# Side-chain changes in a minibinder against an Amycolatopsis DUF7352 protein

A site that mixes bulky aromatic and aliphatic side chains with polar loops poses a double problem: a binder must cover the nonpolar surface while leaving nearby polar groups access to water or a hydrogen-bond partner. The site considered here belonged to a DUF7352 domain-containing protein from Amycolatopsis, and the binder was a helical miniprotein of 93 residues. All structures and effects on binding were computed rather than measured.

Target sequence, possibly one domain of the protein: MTTIWKYPLEIADRQTLRMPAGARLLTAQLQHGHLTLWAEVDPAAEPEDRTIAIVGTGNPMPVGAAEYLATAQAWVGHLVWHVFEVFS

Starting binder: SEEEEEKEAALERAFDRVWDKFQDRFKEIQEEYRGSRLYSIKIQGLASDFGLAVREEFLAKENVSEEEYERLFAKVTDEFAERRGLKFAGEQQ

The predicted pose of the binder on its target:
């Protein structure tokens, strides 16, 4: 049985989230001003590490294979973050 | 309106109080990460923390909808940034 969990993100070029294995990343956006990621998870699955990268507009892409997840805007559009999952 | 102007003034005071706490942290990042690949993301992270602190400071005393808060924040932010010379390195303007 799957459900949806949320994970606050730090504003960092890389970070590791521990989630149930096989989680399906849905989106990321600001919730009450804090960048947050939502995922469909099976709470019974064993945890695994997932790597998230945040790239500001105009900054270099992460090294390695990456999948785009979402773009979020903060500070009335002055801060724009592109969120990716990074694979080894 | 007078009520909206009063809320704007309250938000301006929150900006000023929180800026007093964050000003040195911005300078520290500028010194520590000068020329670093991480400069932009570190400044953006601190700016995000600053904005969240302002939100907390203001909402402790005022009851407004999220939509009204965002509108007030937008208006006050432009004026505050101009007065204080606040800039976000690495952002497109």
């Amino acid at each position: 049985m799957t459900t949806i969990w949320k994970y606050p993100l730090e504003i960092a070029d890389r970070q590791t989230l521990r989630m149930p294995a096989g989680a399906r990343l849905l989106t990321a956006q600001l919730q009450h001003g804090h960048l947050t990621l939502w995922a469909e998870v099976d709470p019974a699955a064993e945890p695994e590490d997932r790597t998230i990268a945040i790239v500001g507009t105009g900054n270099p892409m992460p090294v390695g294979a990456a999948e785009y997840l979402a773009t979020a805007q903060a500070w009335v559009g002055h801060l724009v973050w592109h969120v990716f999952e990074v694979f080894s | 309106s007078e009520e909206e102007e009063e809320k704007e003034a309250a938000l301006e005071r929150a900006f000023d109080r929180v800026w007093d706490k964050f000003q040195d942290r911005f300078k520290e990042i500028q010194e520590e990460y000068r020329g670093s690949r991480l400069y932009s993301i570190k400044i953006q992270g601190l700016a995000s923390d600053f904005g969240l602190a302002v939100r907390e400071e203001f909402l402790a005393k005022e009851n407004v909808s999220e939509e009204e808060y965002e509108r007030l924040f937008a208006k006050v932010t432009d004026e505050f940034a101009e007065r204080r010379g606040l800039k976000f390195a690495g952002e497109q303007q």

Each mutant was built on and compared with the best design so far, termed the incumbent. All changes were in the binder, and target residues are identified as such.

## 1. S48L/F58H

The predicted effect of S48L/F58H on binding was an improvement, and this mutant became the incumbent. On helix 2, serine 48 had contacted target W81; leucine also reached target I11, plausibly burying more nonpolar surface. Binder Q44 switched its hydrogen bond from target W81 to the backbone of target V80. Position 58 made no lasting contact either way, although its contribution could not be separated.

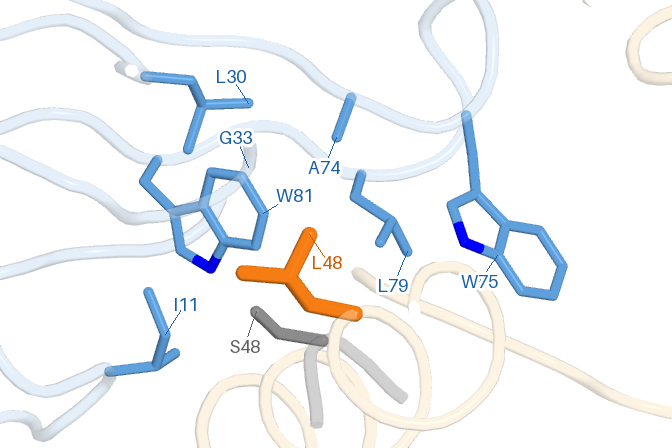
S48L near target I11 and W81, with the old side chain gray, the new one orange and target residues blue. Each close-up shows one of several predicted models, with close polar atoms joined by dashes; only those that persist from model to model count as bonds in the text.

## 2. E70A/F73M

When E70A/F73M was modeled, the complex was destabilized. Both changes lay on helix 3, where A70 only grazed target V76. M73 still met target W75, but a flexible thioether may have supported the indole less well than a phenyl ring. Binder A47 also lost its backbone hydrogen bond to that tryptophan.

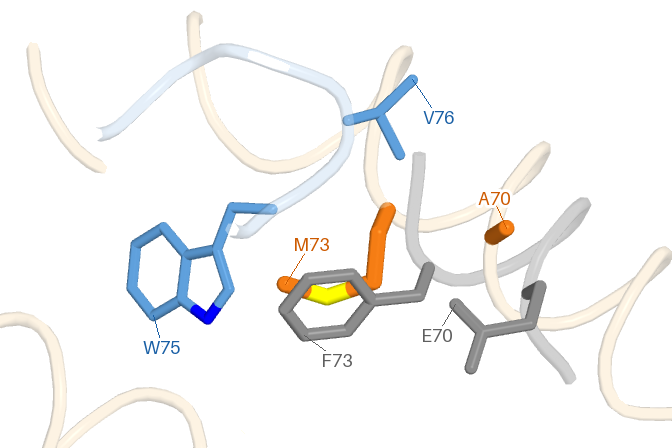
F73M and E70A beside target W75 and V76.

## 3. L48F/A89L

The L48F/A89L mutant showed reduced predicted binding. Phenylalanine kept target W81 and reached target L30, G33 and A74, but gave up target I11. Binder Q44 and A47 lost hydrogen bonds involving backbone atoms, suggesting that the larger ring shifted helix 2. In the C-terminal loop, L89 lacked alanine's light contact with target T57.

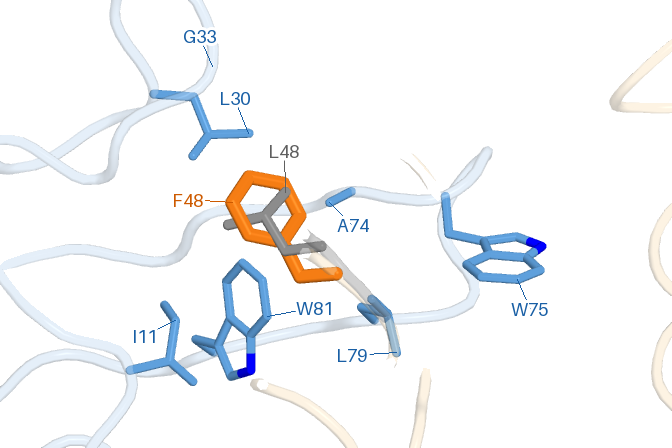
L48F among target I11, L30, G33, A74 and W81.

## 4. L38P/G51K

L38P/G51K was dropped, as it was predicted to bind worse. Proline weakened the contact of position 38 with target D13 and may have strained helix 2. Lysine lay against target W75, which glycine had only brushed, but binder I41 lost target I54, and both Q44 and A47 lost their hydrogen bonds involving backbone atoms.

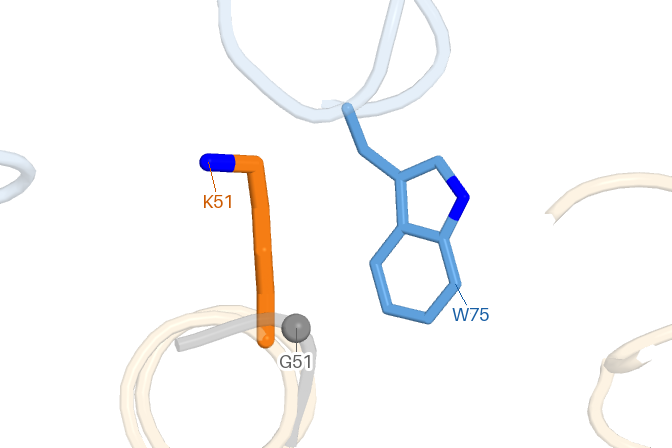
G51K beside target W75.

## 5. S40N/E70A/E79L

Put simply, S40N/E70A/E79L was expected to bind less tightly. On helix 2, N40 formed a hydrogen bond to target N59, which serine had only approached, while positions 70 and 79 remained clear of the target. The contacts did not explain the decline.

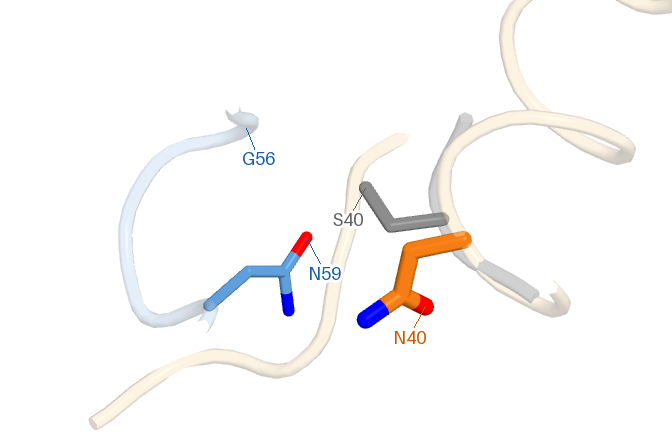
S40N near target G56 and N59.

## 6. R37K/L48V

Judged against the incumbent, R37K/L48V caused a large reduction in predicted binding. No reliable binding pose emerged, so new contacts could not be assigned. Loop residue R37 had formed a salt bridge with target D13, and L48 had spanned target I11 and W81. Lysine offers less extensive hydrogen bonding than arginine, and valine is shorter than leucine and less suited to helices; either could have mattered.

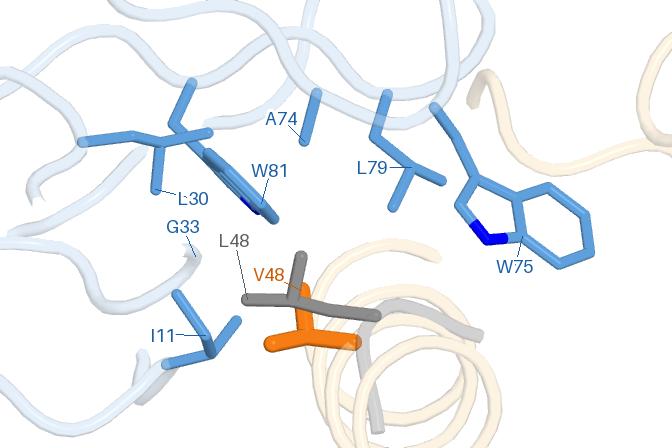
L48V at the site containing target I11 and W81.

## 7. L48F/L52I

Modeling of L48F/L52I gave a less stable complex. F48 again exchanged target I11 for a wider patch, this time including target L79, while I52 lost leucine's contact with target G33. The repeated decline suggested that phenylalanine fitted poorly at 48, although it was never tested alone.

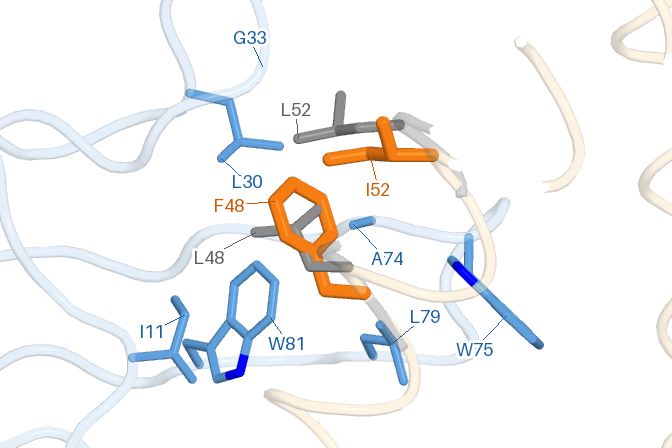
L48F and L52I near target I11, G33, L79 and W81.

## 8. A47G/F88M

The A47G/F88M mutant displayed weaker computed binding. G47 kept the backbone hydrogen bond to target W75, but without a methyl group it no longer rested on target W75 and L79. In the loop, M88 held target L79 but traded W75 for H78. Both changes thus uncovered the same tryptophan, a plausible cause.

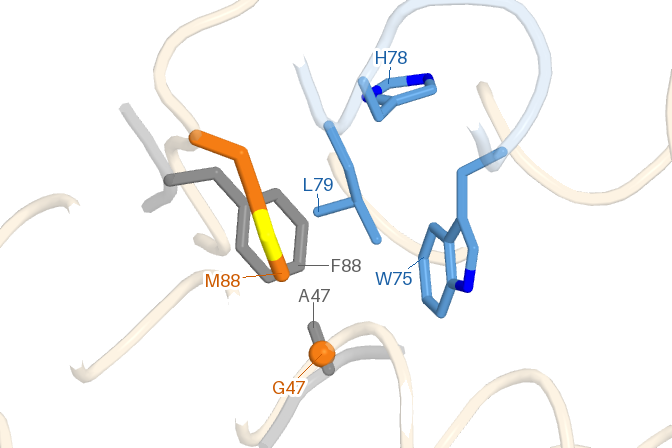
F88M and A47G around target W75, H78 and L79.

## 9. A89G/G90N

A89G/G90N was kept as the new incumbent, with better predicted binding. G90 had only skimmed target T57, whereas asparagine formed a hydrogen bond to the backbone of target H78. G89 lightly touched target T57 and N59, and its flexibility may have helped the loop place that amide.

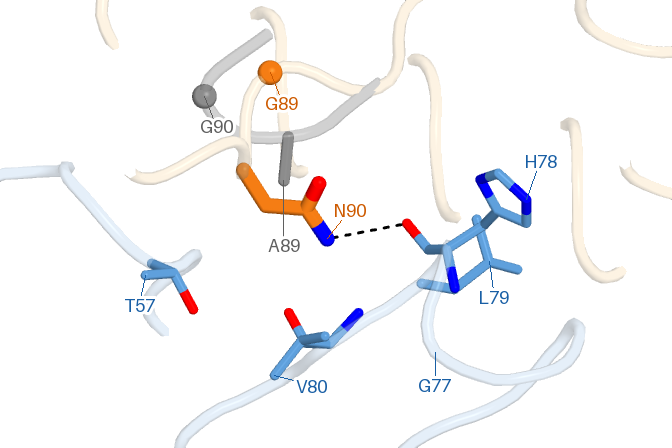
G90N and A89G near target T57 and H78.

## 10. G45A/F88L

In short, G45A/F88L was predicted to loosen binding. On helix 2, alanine pressed against target I11, which glycine had scarcely reached, possibly crowding a close approach. L88 retained target W75 and L79 but lost target H78. The contacts did not establish which change was responsible.

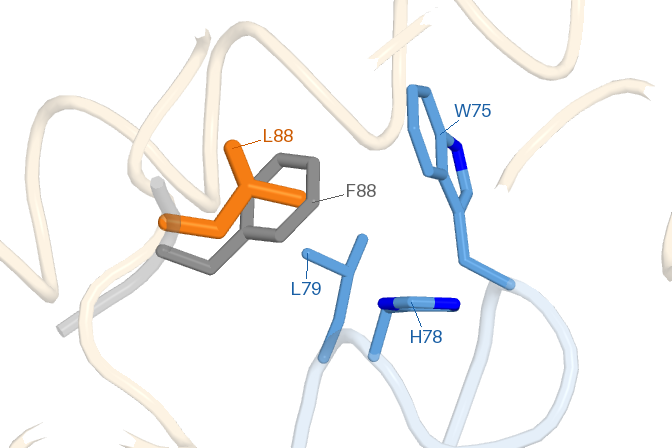
F88L beside target W75, H78 and L79.

## 11. L38I/Q44D/F88Y

The computed effect of L38I/Q44D/F88Y was a large reduction in binding. I38 and Y88 preserved their predecessors' contacts. D44 still lay on target L79 and W81 but lacked glutamine's hydrogen bonds to target W81 and the V80 backbone. A short carboxylate in these nonpolar surroundings was probably costly. Binder N90 also lost its bond to target H78.

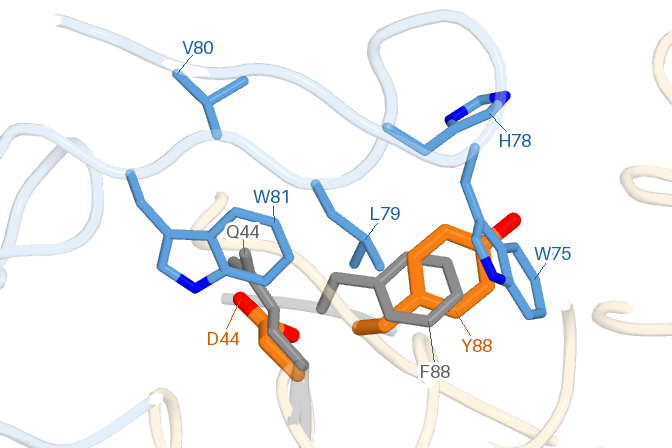
Q44D and F88Y near target W75, L79, V80 and W81.

## 12. L48N/T77I

When L48N/T77I was modeled, the complex was essentially unaffected, and the incumbent stood. Asparagine, similar to leucine in shape, still contacted target I11 and W81. On helix 3, I77 added target V76 to threonine's contact with target W75. Shape may have mattered more than polarity at 48, or the changes may have offset each other.

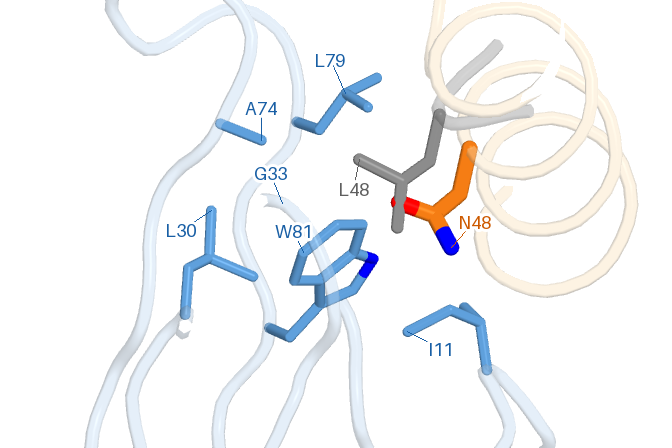
L48N near target I11 and W81.

## 13. I41H/L52Q

The I41H/L52Q mutant showed greatly reduced predicted binding. Isoleucine had nestled against target I11, A12 and I54; histidine kept the first two and reached target D13, but met I54 through a backbone hydrogen bond instead. Q52 only grazed target H32 and G33. Binder Q44 and N90 lost their bonds to the target backbone, suggesting that these polar replacements on helix 2 unsettled the wider interface.

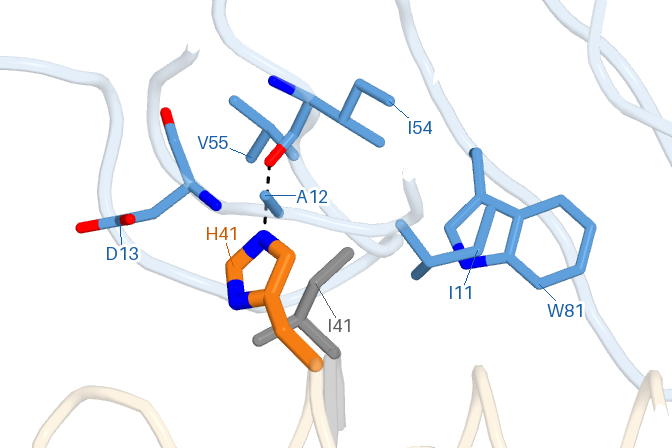
I41H among target I11, A12, D13 and I54.

## 14. D24V/T77V/F88L

D24V/T77V/F88L was predicted to bind better and replaced the incumbent. V77 kept the contact with target W75 while exchanging a hydroxyl for a methyl, which plausibly suited the indole. L88 again lost target H78, but binder D78 now lay against that histidine instead of hydrogen-bonding to it, and binder L86 reached target W75. V24, on helix 1, made no stable contact. Since F88L also appeared in mutant 10, its value seemed to depend on the accompanying changes.

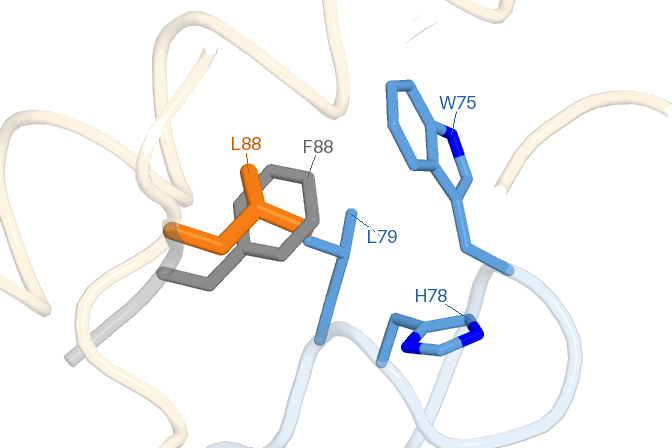
F88L near target W75, H78 and L79.

## 15. Q44S/F73M

Put plainly, Q44S/F73M was expected to weaken binding. Serine formed a hydrogen bond to target W81 but was apparently too short to reach target L79 or the V80 backbone. M73 stayed on target W75, while binder L86 left it and N90 lost its bond to target H78.

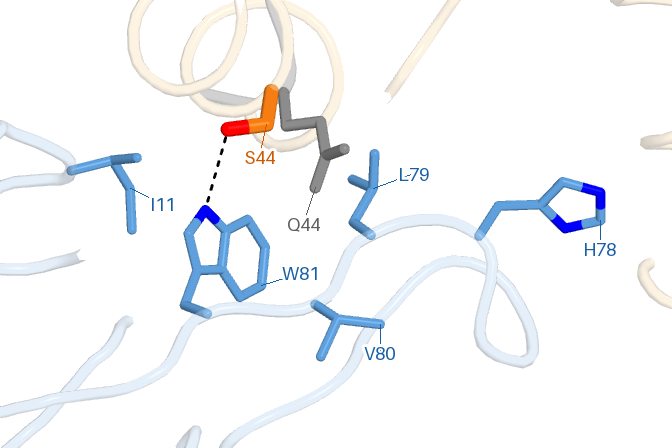
Q44S near target L79, V80 and W81.

## 16. E2L/E91T

Relative to the incumbent, E2L/E91T reduced predicted binding. Neither glutamate had made a persistent contact, and T91 only brushed target T57. The cost may have been indirect, since binder Q93 lost its hydrogen bond to the target H78 backbone and L86 lost target W75.

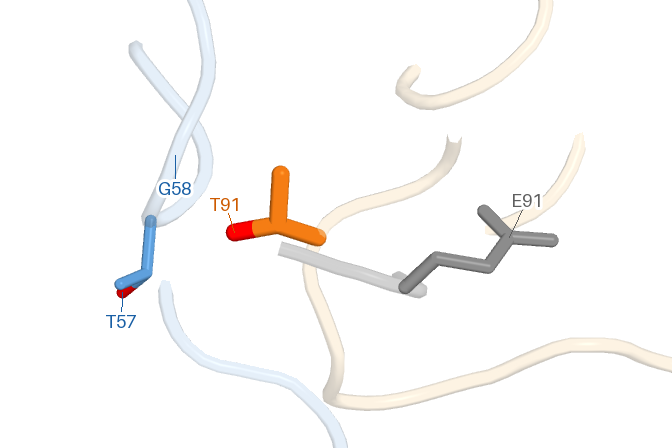
E91T near target T57 and G58, with the old binder laid onto the new pose.

## 17. G45A/Y69F/F73M

With G45A/Y69F/F73M, the modeled complex was destabilized. A45 again pressed on target I11, M73 remained on target W75, and position 69 on helix 3 stayed out of contact. Binder Q44 exchanged its bond to the target V80 backbone for one to target W81. Every mutant containing G45A or F73M fared worse, though neither change was isolated.

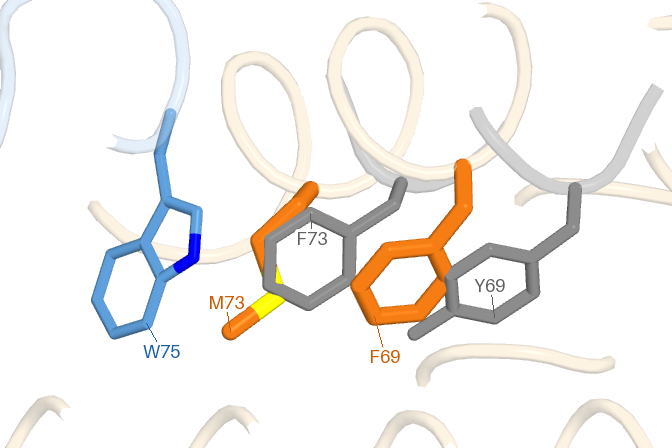
F73M and Y69F near target W75.

## 18. R37Q/L38V/S40R

The R37Q/L38V/S40R mutant showed much weaker predicted binding. Q37 lost arginine's contact with target P60, V38 scarcely reached target D13, and R40 lacked serine's hydrogen bond to target N59. Together, these losses probably released the start of helix 2 from the target loops. Binder Q93 also lost target V80 and its bond to target H78.

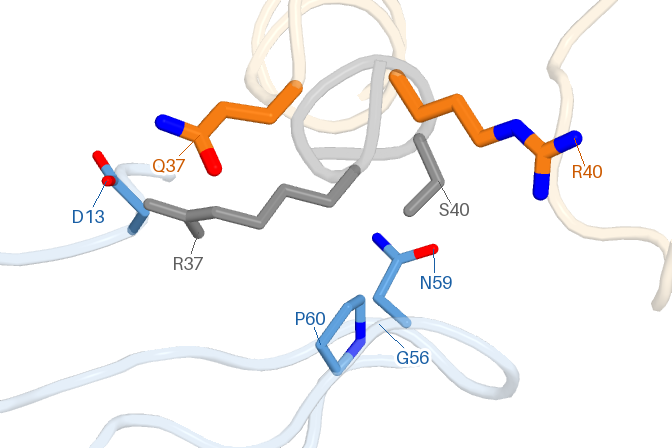
S40R and R37Q near target D13, N59 and P60.

## 19. L48I/Q92M/Q93F

L48I/Q92M/Q93F was dropped, with far worse predicted binding. I48 kept target W81 but exchanged target I11 for L79. Q93 had rested on target T57 and V80 and hydrogen-bonded to the backbone of target G77 and H78; phenylalanine, whose side chain cannot form such bonds, kept none of these contacts. M92 also disengaged, so the tail appeared to have lost its anchor.

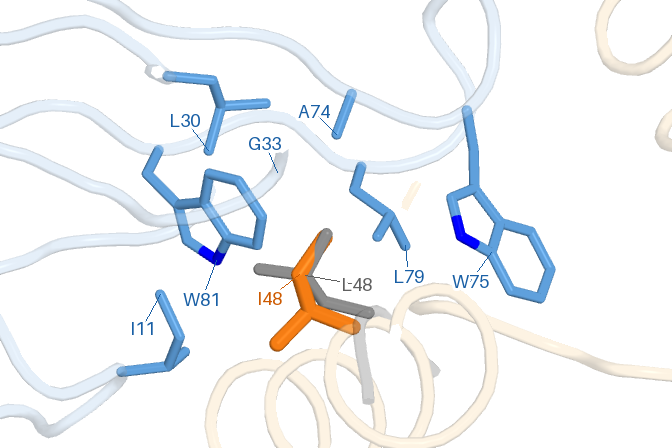
L48I near target I11, L79 and W81.

## The final design and the preferences of the site

The best design was mutant 14, which carried D24V/S48L/F58H/T77V/F88L/A89G/G90N. It was predicted to bind far better than the starting binder, and its interface was modeled with confidence.

Final binder: SEEEEEKEAALERAFDRVWDKFQVRFKEIQEEYRGSRLYSIKIQGLALDFGLAVREEHLAKENVSEEEYERLFAKVVDEFAERRGLKLGNEQQ

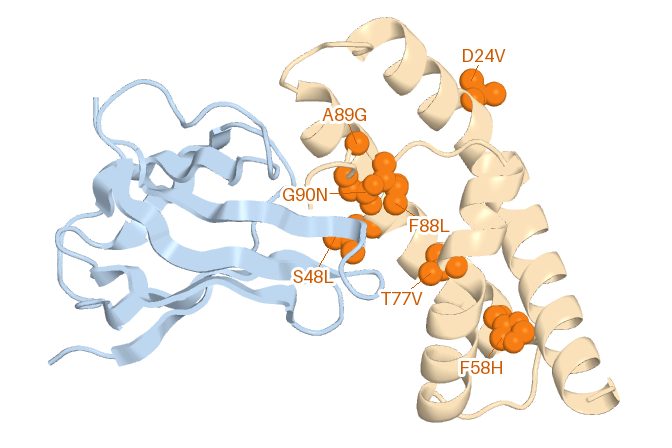
The final complex, with the target pale blue, the binder pale orange and side chains that differ from the start as orange spheres.

The predictions favored a nonpolar center on helix 2, with binder I41 against target I11, A12 and I54, L48 between target I11 and W81, and L52 on target G33. Position 48 appeared to need a medium side chain without beta-branching: asparagine was tolerated, whereas mutants with valine, isoleucine or phenylalanine declined. At 44, glutamine's long, neutral amide was favored for covering target L79 and W81 while reaching the V80 backbone.

Target W75 was best enclosed by nonpolar groups, supplied by binder A47, F50, F73, V77, L86 and L88. At the edges, the models favored binder R37, L38 and S40 against target P60, D13 and N59, respectively, and the amides N90 and Q93 against the target backbone around H78.

Because all changes were tested in combination, individual assignments remained inferences. The predictions nonetheless argued against polar replacements at 41 and 52, shorter side chains at 44, alanine at 45, methionine at 73 and a hydrophobic tail. Added contacts were often not enough, particularly when hydrogen bonds to the target backbone were lost.